The target is the sulfurtransferase complex subunit TusB from Pseudaeromonas.

Target sequence: MLYHIIHSPFEQCSLAQCLTRLRPGQDRLLLSRDAVIAAASPHWQAQLAALAVPVYVLAEDLAARGLNAGVGEVIDMAGFVELVAQQGNPLLWG

Starting nanobody, numbered sequentially along the chain: QVQLQESGGGLVQAGGSLRLSCAASGNSISYYTIGWYRQAPGKEREFVAAIYSNGRTVYADSVKGRFTISRDNAKNTVYLQMNSLKPEDTAVYYCASRQDGYWGQGTQVTVSS

Predicted structure:
Amino acid sequence: MLYHIIHSPFEQCSLAQCLTRLRPGQDRLLLSRDAVIAAASPHWQAQLAALAVPVYVLAEDLAARGLNAGVGEVIDMAGFVELVAQQGNPLLWG
Amino acid sequence: QVQLQESGGGLVQAGGSLRLSCAASGNSISYYTIGWYRQAPGKEREFVAAIYSNGRTVYADSVKGRFTISRDNAKNTVYLQMNSLKPEDTAVYYCASRQDGYWGQGTQVTVSS
């Protein structure tokens, strides 16, 4: 399952709830829009780094916010389209 | 699909060093997030370090400054250089591809005081 988070972890608890459900070898996590803030936040970076699940972070949304990811696979829009093509429609979480 | 095999484990005295290798086959490791994990007897498997496809690295706090993860794409291999080893580092060390969910068989590291 490709879990897609778009809200800031500081404004909603959707990322925290999602992390409790991730299954290694089955699930993938995608952060876009305001959710990319987690990849640049020390608290969330530590939790994301420890996951045995792949974490993807949209490069365009990082750039739009002036952020650098400390964790995660940074992908562009073409990489996002490829991920959806291989994994099926993402589950928007939150 | 990537297949992974760990090597380089052994017995070492506290303060010593070891270099673990994670040799990949079946695909290039440059497409994957490769992580090192460890499990001591009676404990849960814990995260040690990871290297992302773009070369960025992350470490658990317990090993930061002592361990270095690196990648050699020409040899299709990820390394874990472990310095200043402590008895608490004693564990079976596993490498894993996060995207494929495949784990190696593990290599034993034993640090004696």

All structures and binding changes here were computed, and none was measured in the lab.

## Round 1: CDR1 position 32

Y32→H made predicted binding stronger and gave the new template, the design on which further mutations were built. Both the tyrosine and the smaller histidine only grazed the target's E73, so the contacts don't explain the gain.

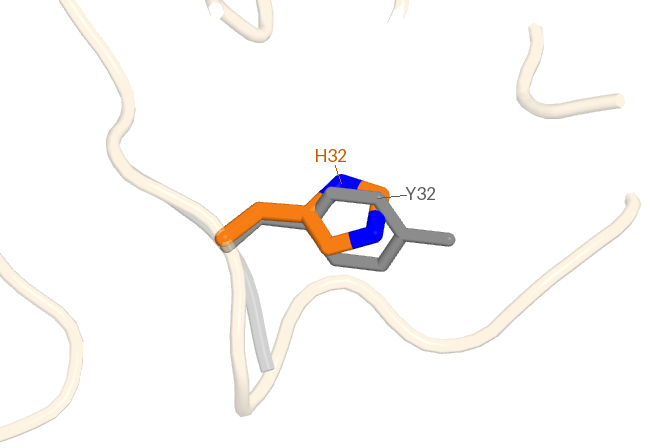
Y32→H, with the old side chain gray and the new one orange; target residues, blue in close-ups, are too distant to be drawn here. The close-ups each come from a single predicted structure, whose polar contacts are dashed; the text counts only contacts that most of the models share.

## Round 2: CDR2 position 52

Y52→N ranked far worse than the template. The tyrosine had lain against the target's V71, G72 and E73 and hydrogen-bonded to the G72 backbone. With asparagine, the nanobody could not be placed reliably, perhaps because a short amide cannot cover that stretch as a ring does.

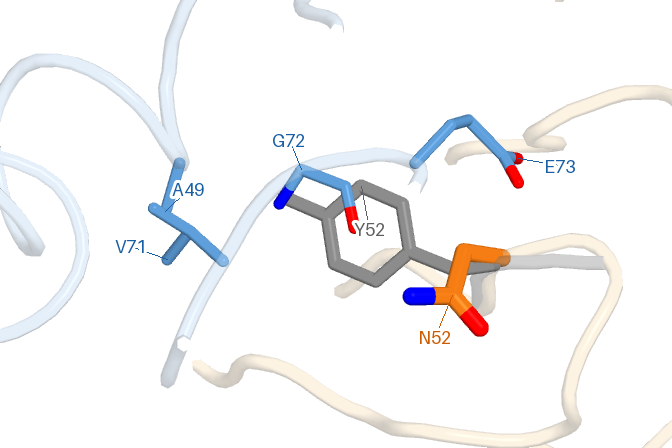
Y52→N overlaid on the template pose, beside target A49, V71, G72 and E73.

## Round 3: Tryptophan at 52

Y52→W was expected to hurt binding badly. No dependable pose emerged, so aromatic character alone was not enough. The larger indole may fit poorly along target V71 to E73, and it lacks tyrosine's hydroxyl.

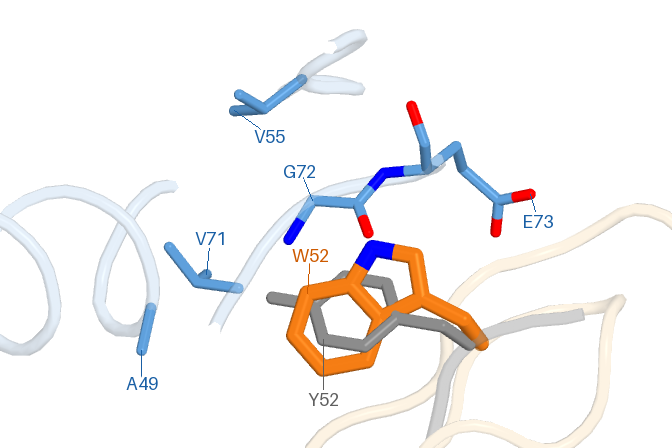
Y52→W with target A49, V55 and V71 to E73.

## Round 4: Positions 58 and 100

With V58→L + D100→Y, predicted binding was much weaker. V58 in CDR2 had rested on the target's helical A49, while D100 in CDR3 only brushed target G25. Both mutations added bulk, but the resulting pose was too uncertain to show whether either caused crowding.

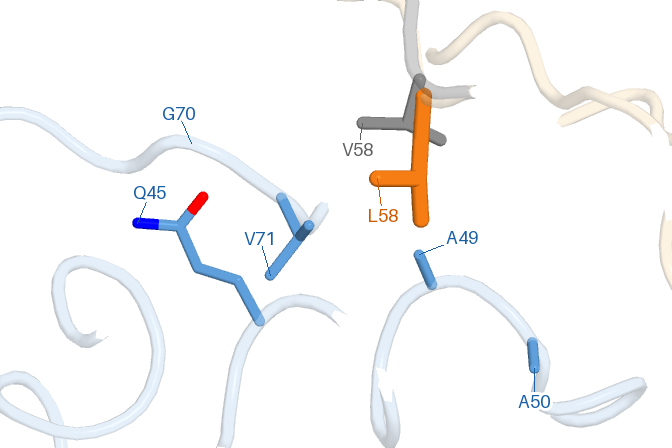
V58→L overlaid on the template pose, near target Q45, A49, A50, G70 and V71.

## Round 5: Positions 33 and 98

T33→P + R98→W ranked far worse. T33 in CDR1 had hydrogen-bonded to target E73 through both backbone and side chain. R98 in CDR3 had bonded to the backbone of target A49 and L51 while lying across A52, V53 and P54. The variant had no trustworthy pose. Proline lacks a backbone NH and a hydroxyl, and tryptophan lacks arginine's flexibility, so either could be responsible.

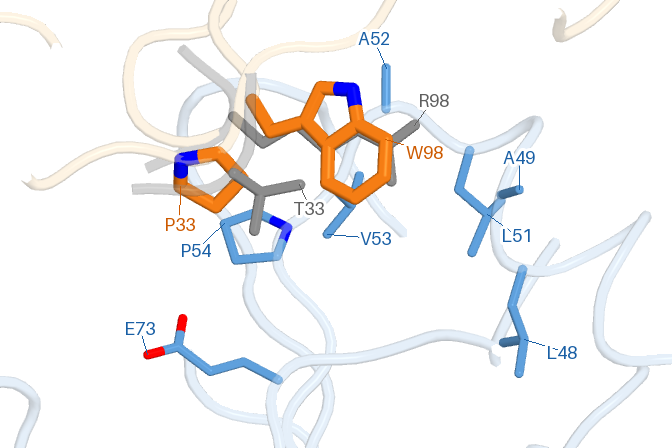
T33→P + R98→W with target residues including A49, L51, P54 and E73.

## Round 6: Positions 31 and 98

Predicted binding fell sharply with Y31→E + R98→M, and the pose became uncertain. Y31 had only skimmed target E73, though a glutamate there might repel it. Methionine kept a long side chain at 98 but could not donate arginine's hydrogen bonds to the target backbone.

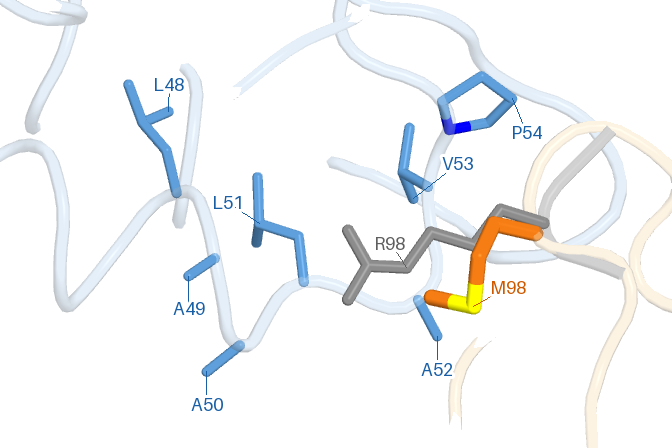
R98→M overlaid on the template pose, along target L48 to P54.

## Round 7: Threonine at 52

Y52→T ranked far below the template and could not be positioned with confidence. Threonine has a hydroxyl, but probably neither the reach nor the flat surface that tyrosine offered target V71 to E73.

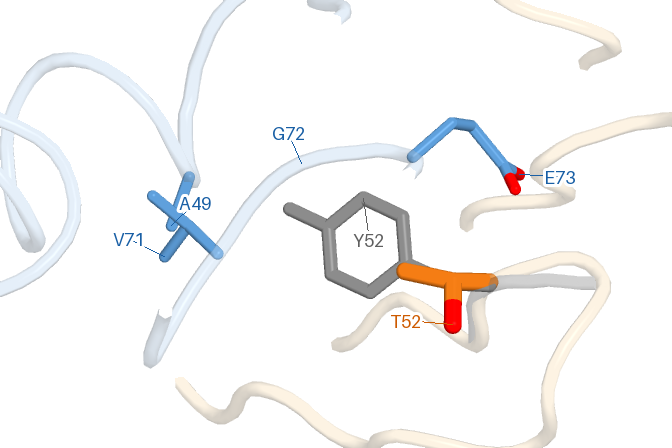
Y52→T overlaid on the template pose, beside target A49 and V71 to E73.

## Round 8: Positions 52 and 99

Y52→F + Q99→D was expected to hurt greatly, and no reliable pose was found. Phenylalanine kept the ring but dropped the hydroxyl that presumably bonded to target G72. Q99 had touched target P54 and bonded through its backbone to target R28, and aspartate is shorter and charged. The loss cannot be pinned on the hydroxyl alone.

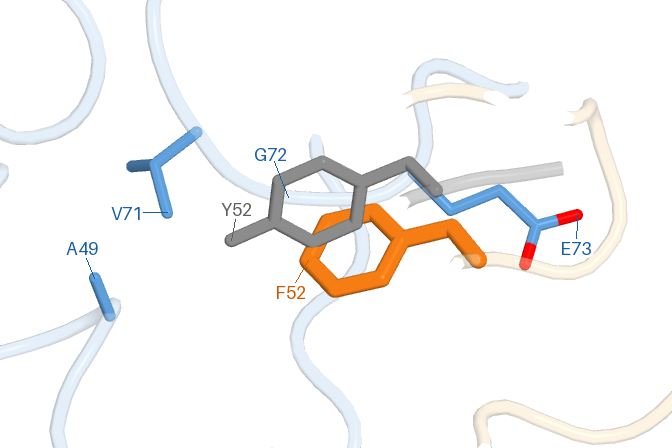
Y52→F with target A49, V71, G72 and E73.

## Round 9: Positions 53 and 56

The CDR2 pair S53→F + R56→Y gave much weaker predicted binding, with no clear pose. S53 had held target E73 by backbone and side-chain hydrogen bonds, while R56 bonded to the target's A69 backbone and leaned on G70. Replacing a small hydroxyl beside a carboxylate with a bulky nonpolar ring was a plausible cause, though it was not tested alone.

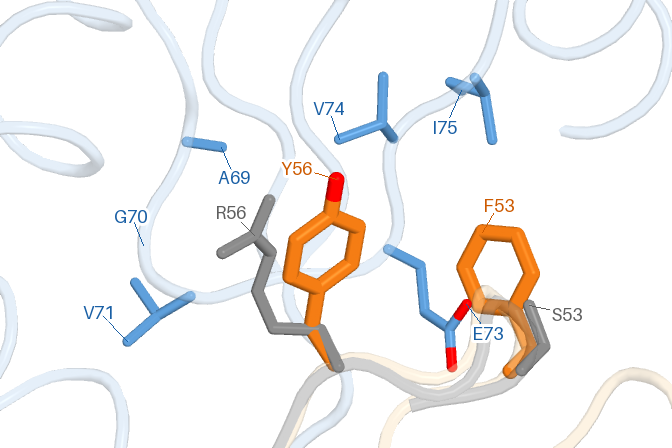
S53→F + R56→Y overlaid on the template pose, near target A69 to V71 and E73 to I75.

## Round 10: Positions 52 and 98

Y52→L + R98→V ranked far worse and left the binding mode unresolved. Neither aliphatic side chain can form hydrogen bonds, which may have loosened the hold on target G72, A49 and L51 at once.

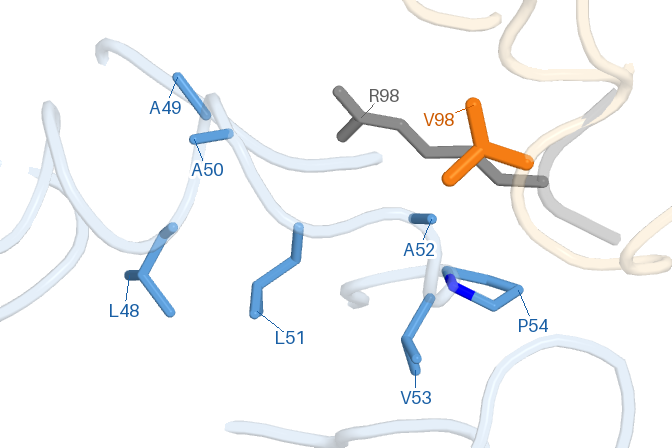
R98→V overlaid on the template pose, along target L48 to P54.

## Round 11: Positions 56 and 98

R56→V + R98→K was expected to help, and both mutations joined H32 in the template. V56 still touched target G70 but gave up the bond to A69. Lysine, another long donor, kept the bonds to the target's A49 and L51 backbone and extended its packing from A52, V53 and P54 to include L51.

Elsewhere, framework Y37 gained a bond to the target's A50 backbone, V58 reached target V71, and Y52 lost its bond to target G72. A snugger overall fit may explain the gain, but neither mutation can be credited alone.

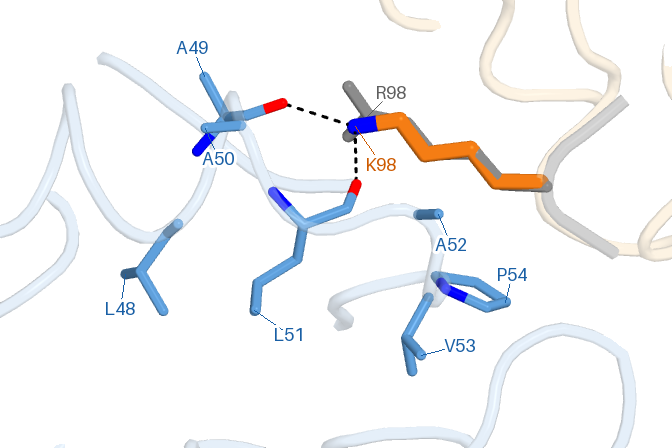
R98→K with target L48 to P54.

## Round 12: Positions 56 and 99

Predicted binding was far weaker after V56→P + Q99→N. Proline made no stable contact where valine had met target G70. The shorter N99 still touched target P54 but lost glutamine's bonds to target R28 and Y56. The binder's Y52 regained its bond to target G72, and its N54 met target E73. However, T33 lost its bonds to E73 and S53 lost its backbone bond, suggesting that the loops had shifted.

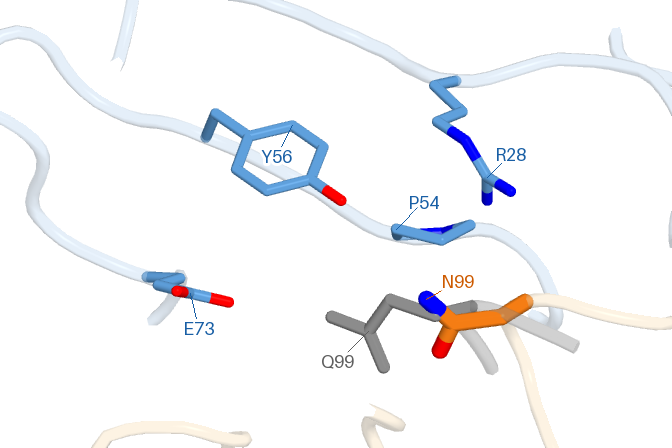
Q99→N with target R28, P54, Y56 and E73.

## Round 13: Positions 52 and 58

Y52→R + V58→I ranked much worse, with no convincing pose. Both original residues had touched target V71, and V58 also met target A49. A charged side chain or an extra methyl group may suit this nonpolar patch poorly.

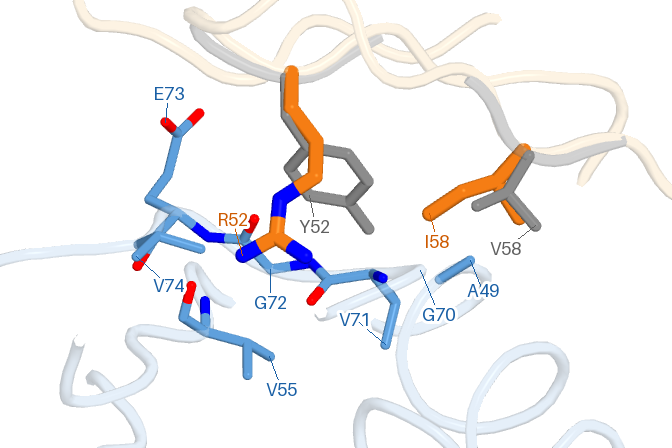
Y52→R + V58→I overlaid on the template pose, near target A49, V55 and G70 to V74.

## Round 14: Positions 31 and 33

Y31→R + T33→H was expected to hurt severely, and the complex could not be modelled confidently. Arginine might seem a good partner for target E73, but position 31 had hardly reached it. Histidine may have been too large to reproduce T33's hydrogen bonds to that glutamate.

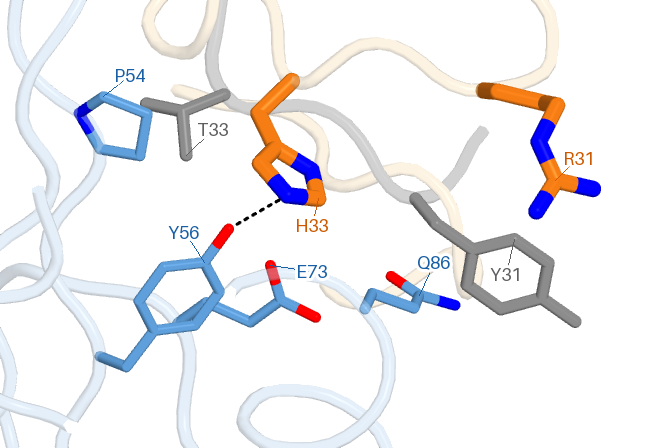
Y31→R + T33→H with target P54, Y56, E73 and Q86.

## Round 15: CDR3 position 100

D100→L greatly weakened predicted binding and left no reliable pose. D100 had no consistent target contact in this template, so the contacts offer no explanation. An effect on the shape of CDR3 is one possibility.

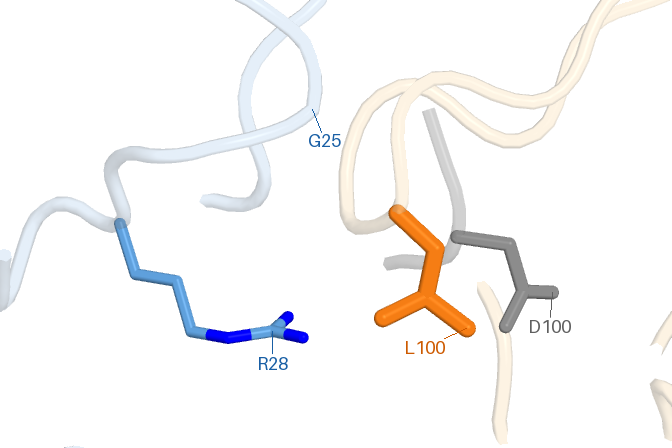
D100→L overlaid on the template pose, near target G25 and R28.

## Round 16: Positions 52 and 53

Y52→R + S53→G ranked far worse, and its placement was uncertain. It removed both the ring lying along target V71 to E73 and the serine hydroxyl bonded to E73. Glycine may also have made CDR2 floppier.

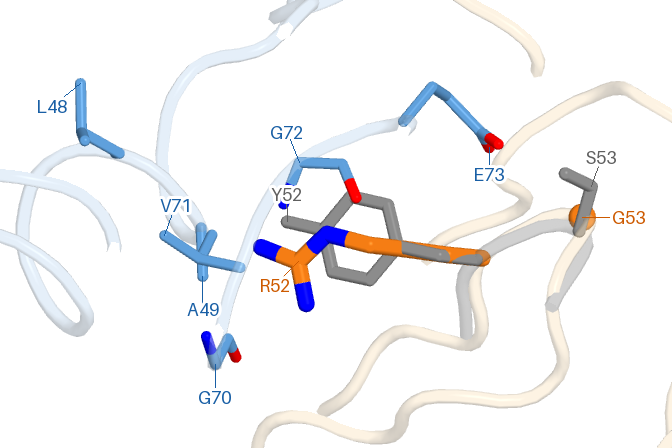
Y52→R + S53→G overlaid on the template pose, near target L48, A49 and G70 to E73.

## Round 17: Lysine at 33, asparagine at 98

T33→K + K98→N made predicted binding much weaker. K33 took over the bonds to the target's A49 and L51 backbone and kept its own backbone bond to target E73, but threonine's side-chain bond was gone. The short N98 reached only target P54. Y37 lost its bond to target L51, and Q99 lost its hold on target R28 and P54. Supplying the donor from another loop apparently did not make up for these losses.

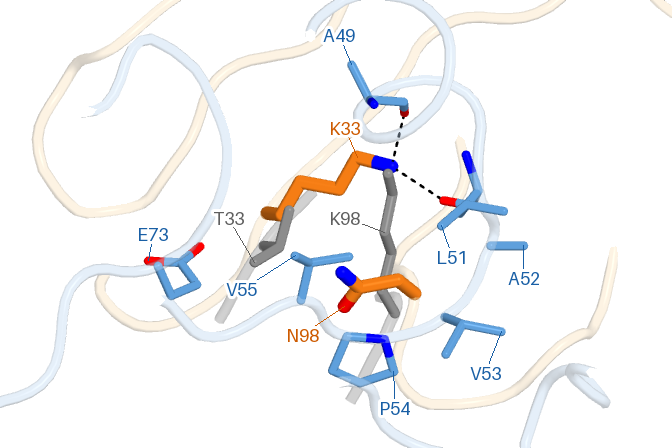
T33→K + K98→N with target A49, L51 to V55 and E73.

## Round 18: Positions 53 and 99

S53→N + Q99→H was expected to hurt a great deal and yielded no firm pose. Both replacements can form hydrogen bonds, so size and geometry may matter as much as polarity, either beside target E73 or around target R28, P54 and Y56.

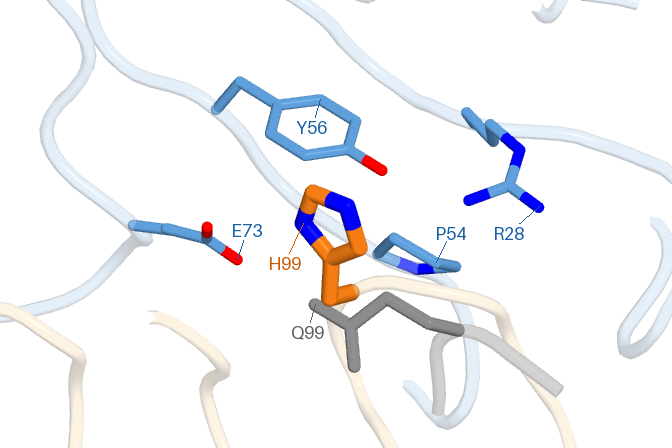
Q99→H with target R28, P54, Y56 and E73.

## Round 19: Positions 32 and 98

H32→N + K98→Y ranked better and became the template. N32, like histidine, only grazed target E73. Y98 kept the bond to the target's A49 backbone and the packing on A52, V53 and P54, but let go of L51. The binder's Y37 moved its bond from the backbone of target L51 to that of A52. Position 98 evidently did not need a positive charge, although neither mutation was isolated.

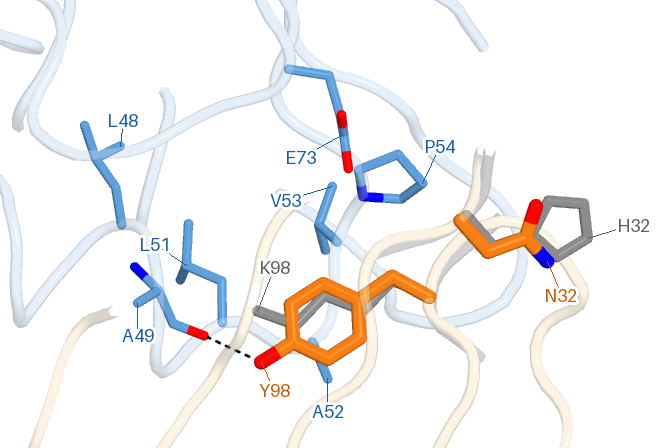
H32→N + K98→Y with target L48, A49, L51 to P54 and E73.

## What the predictions favor

The best design carried Y32→N + R56→V + R98→Y. It ranked far better than the start, and its interface was predicted with confidence.

Final sequence: QVQLQESGGGLVQAGGSLRLSCAASGNSISYNTIGWYRQAPGKEREFVAAIYSNGVTVYADSVKGRFTISRDNAKNTVYLQMNSLKPEDTAVYYCASYQDGYWGQGTQVTVSS

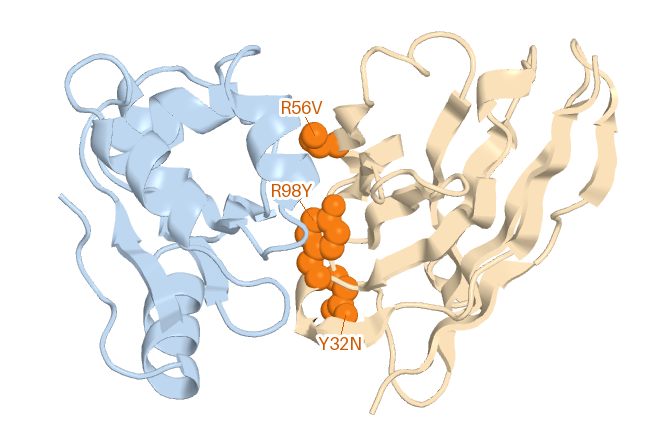
The final complex, with TusB pale blue, the nanobody pale orange and side chains that differ from the start as orange spheres.

The predictions favor small hydroxyl residues, T33 and S53, that hold the target's strand residue E73 through both backbone and side chain. Beside them, they favor Y52 lying along target V71 to E73. Asparagine, threonine and tryptophan each ranked far worse there on their own.

At binder position 98, they favor a long side chain that can cover target A52 to P54 and donate a hydrogen bond to the A49 backbone, as arginine, lysine and tyrosine all did. Next to it, Q99 meets target R28 and P54. The target's small nonpolar residues appear to suit valines and aromatics: binder V56 sits on G70, V58 on A46, A49 and V71, and framework Y37, F47 and W103 cover A49, A50 and A52, with Y37 also bonding to the backbone.

The predictions argue against replacing Y52 or putting leucine at 100. Bulkier residues at 33 or 53, proline at 33 or 56, short or purely nonpolar residues at 98, and replacements for V58 or Q99 also look unfavorable, though that evidence comes only from paired mutations.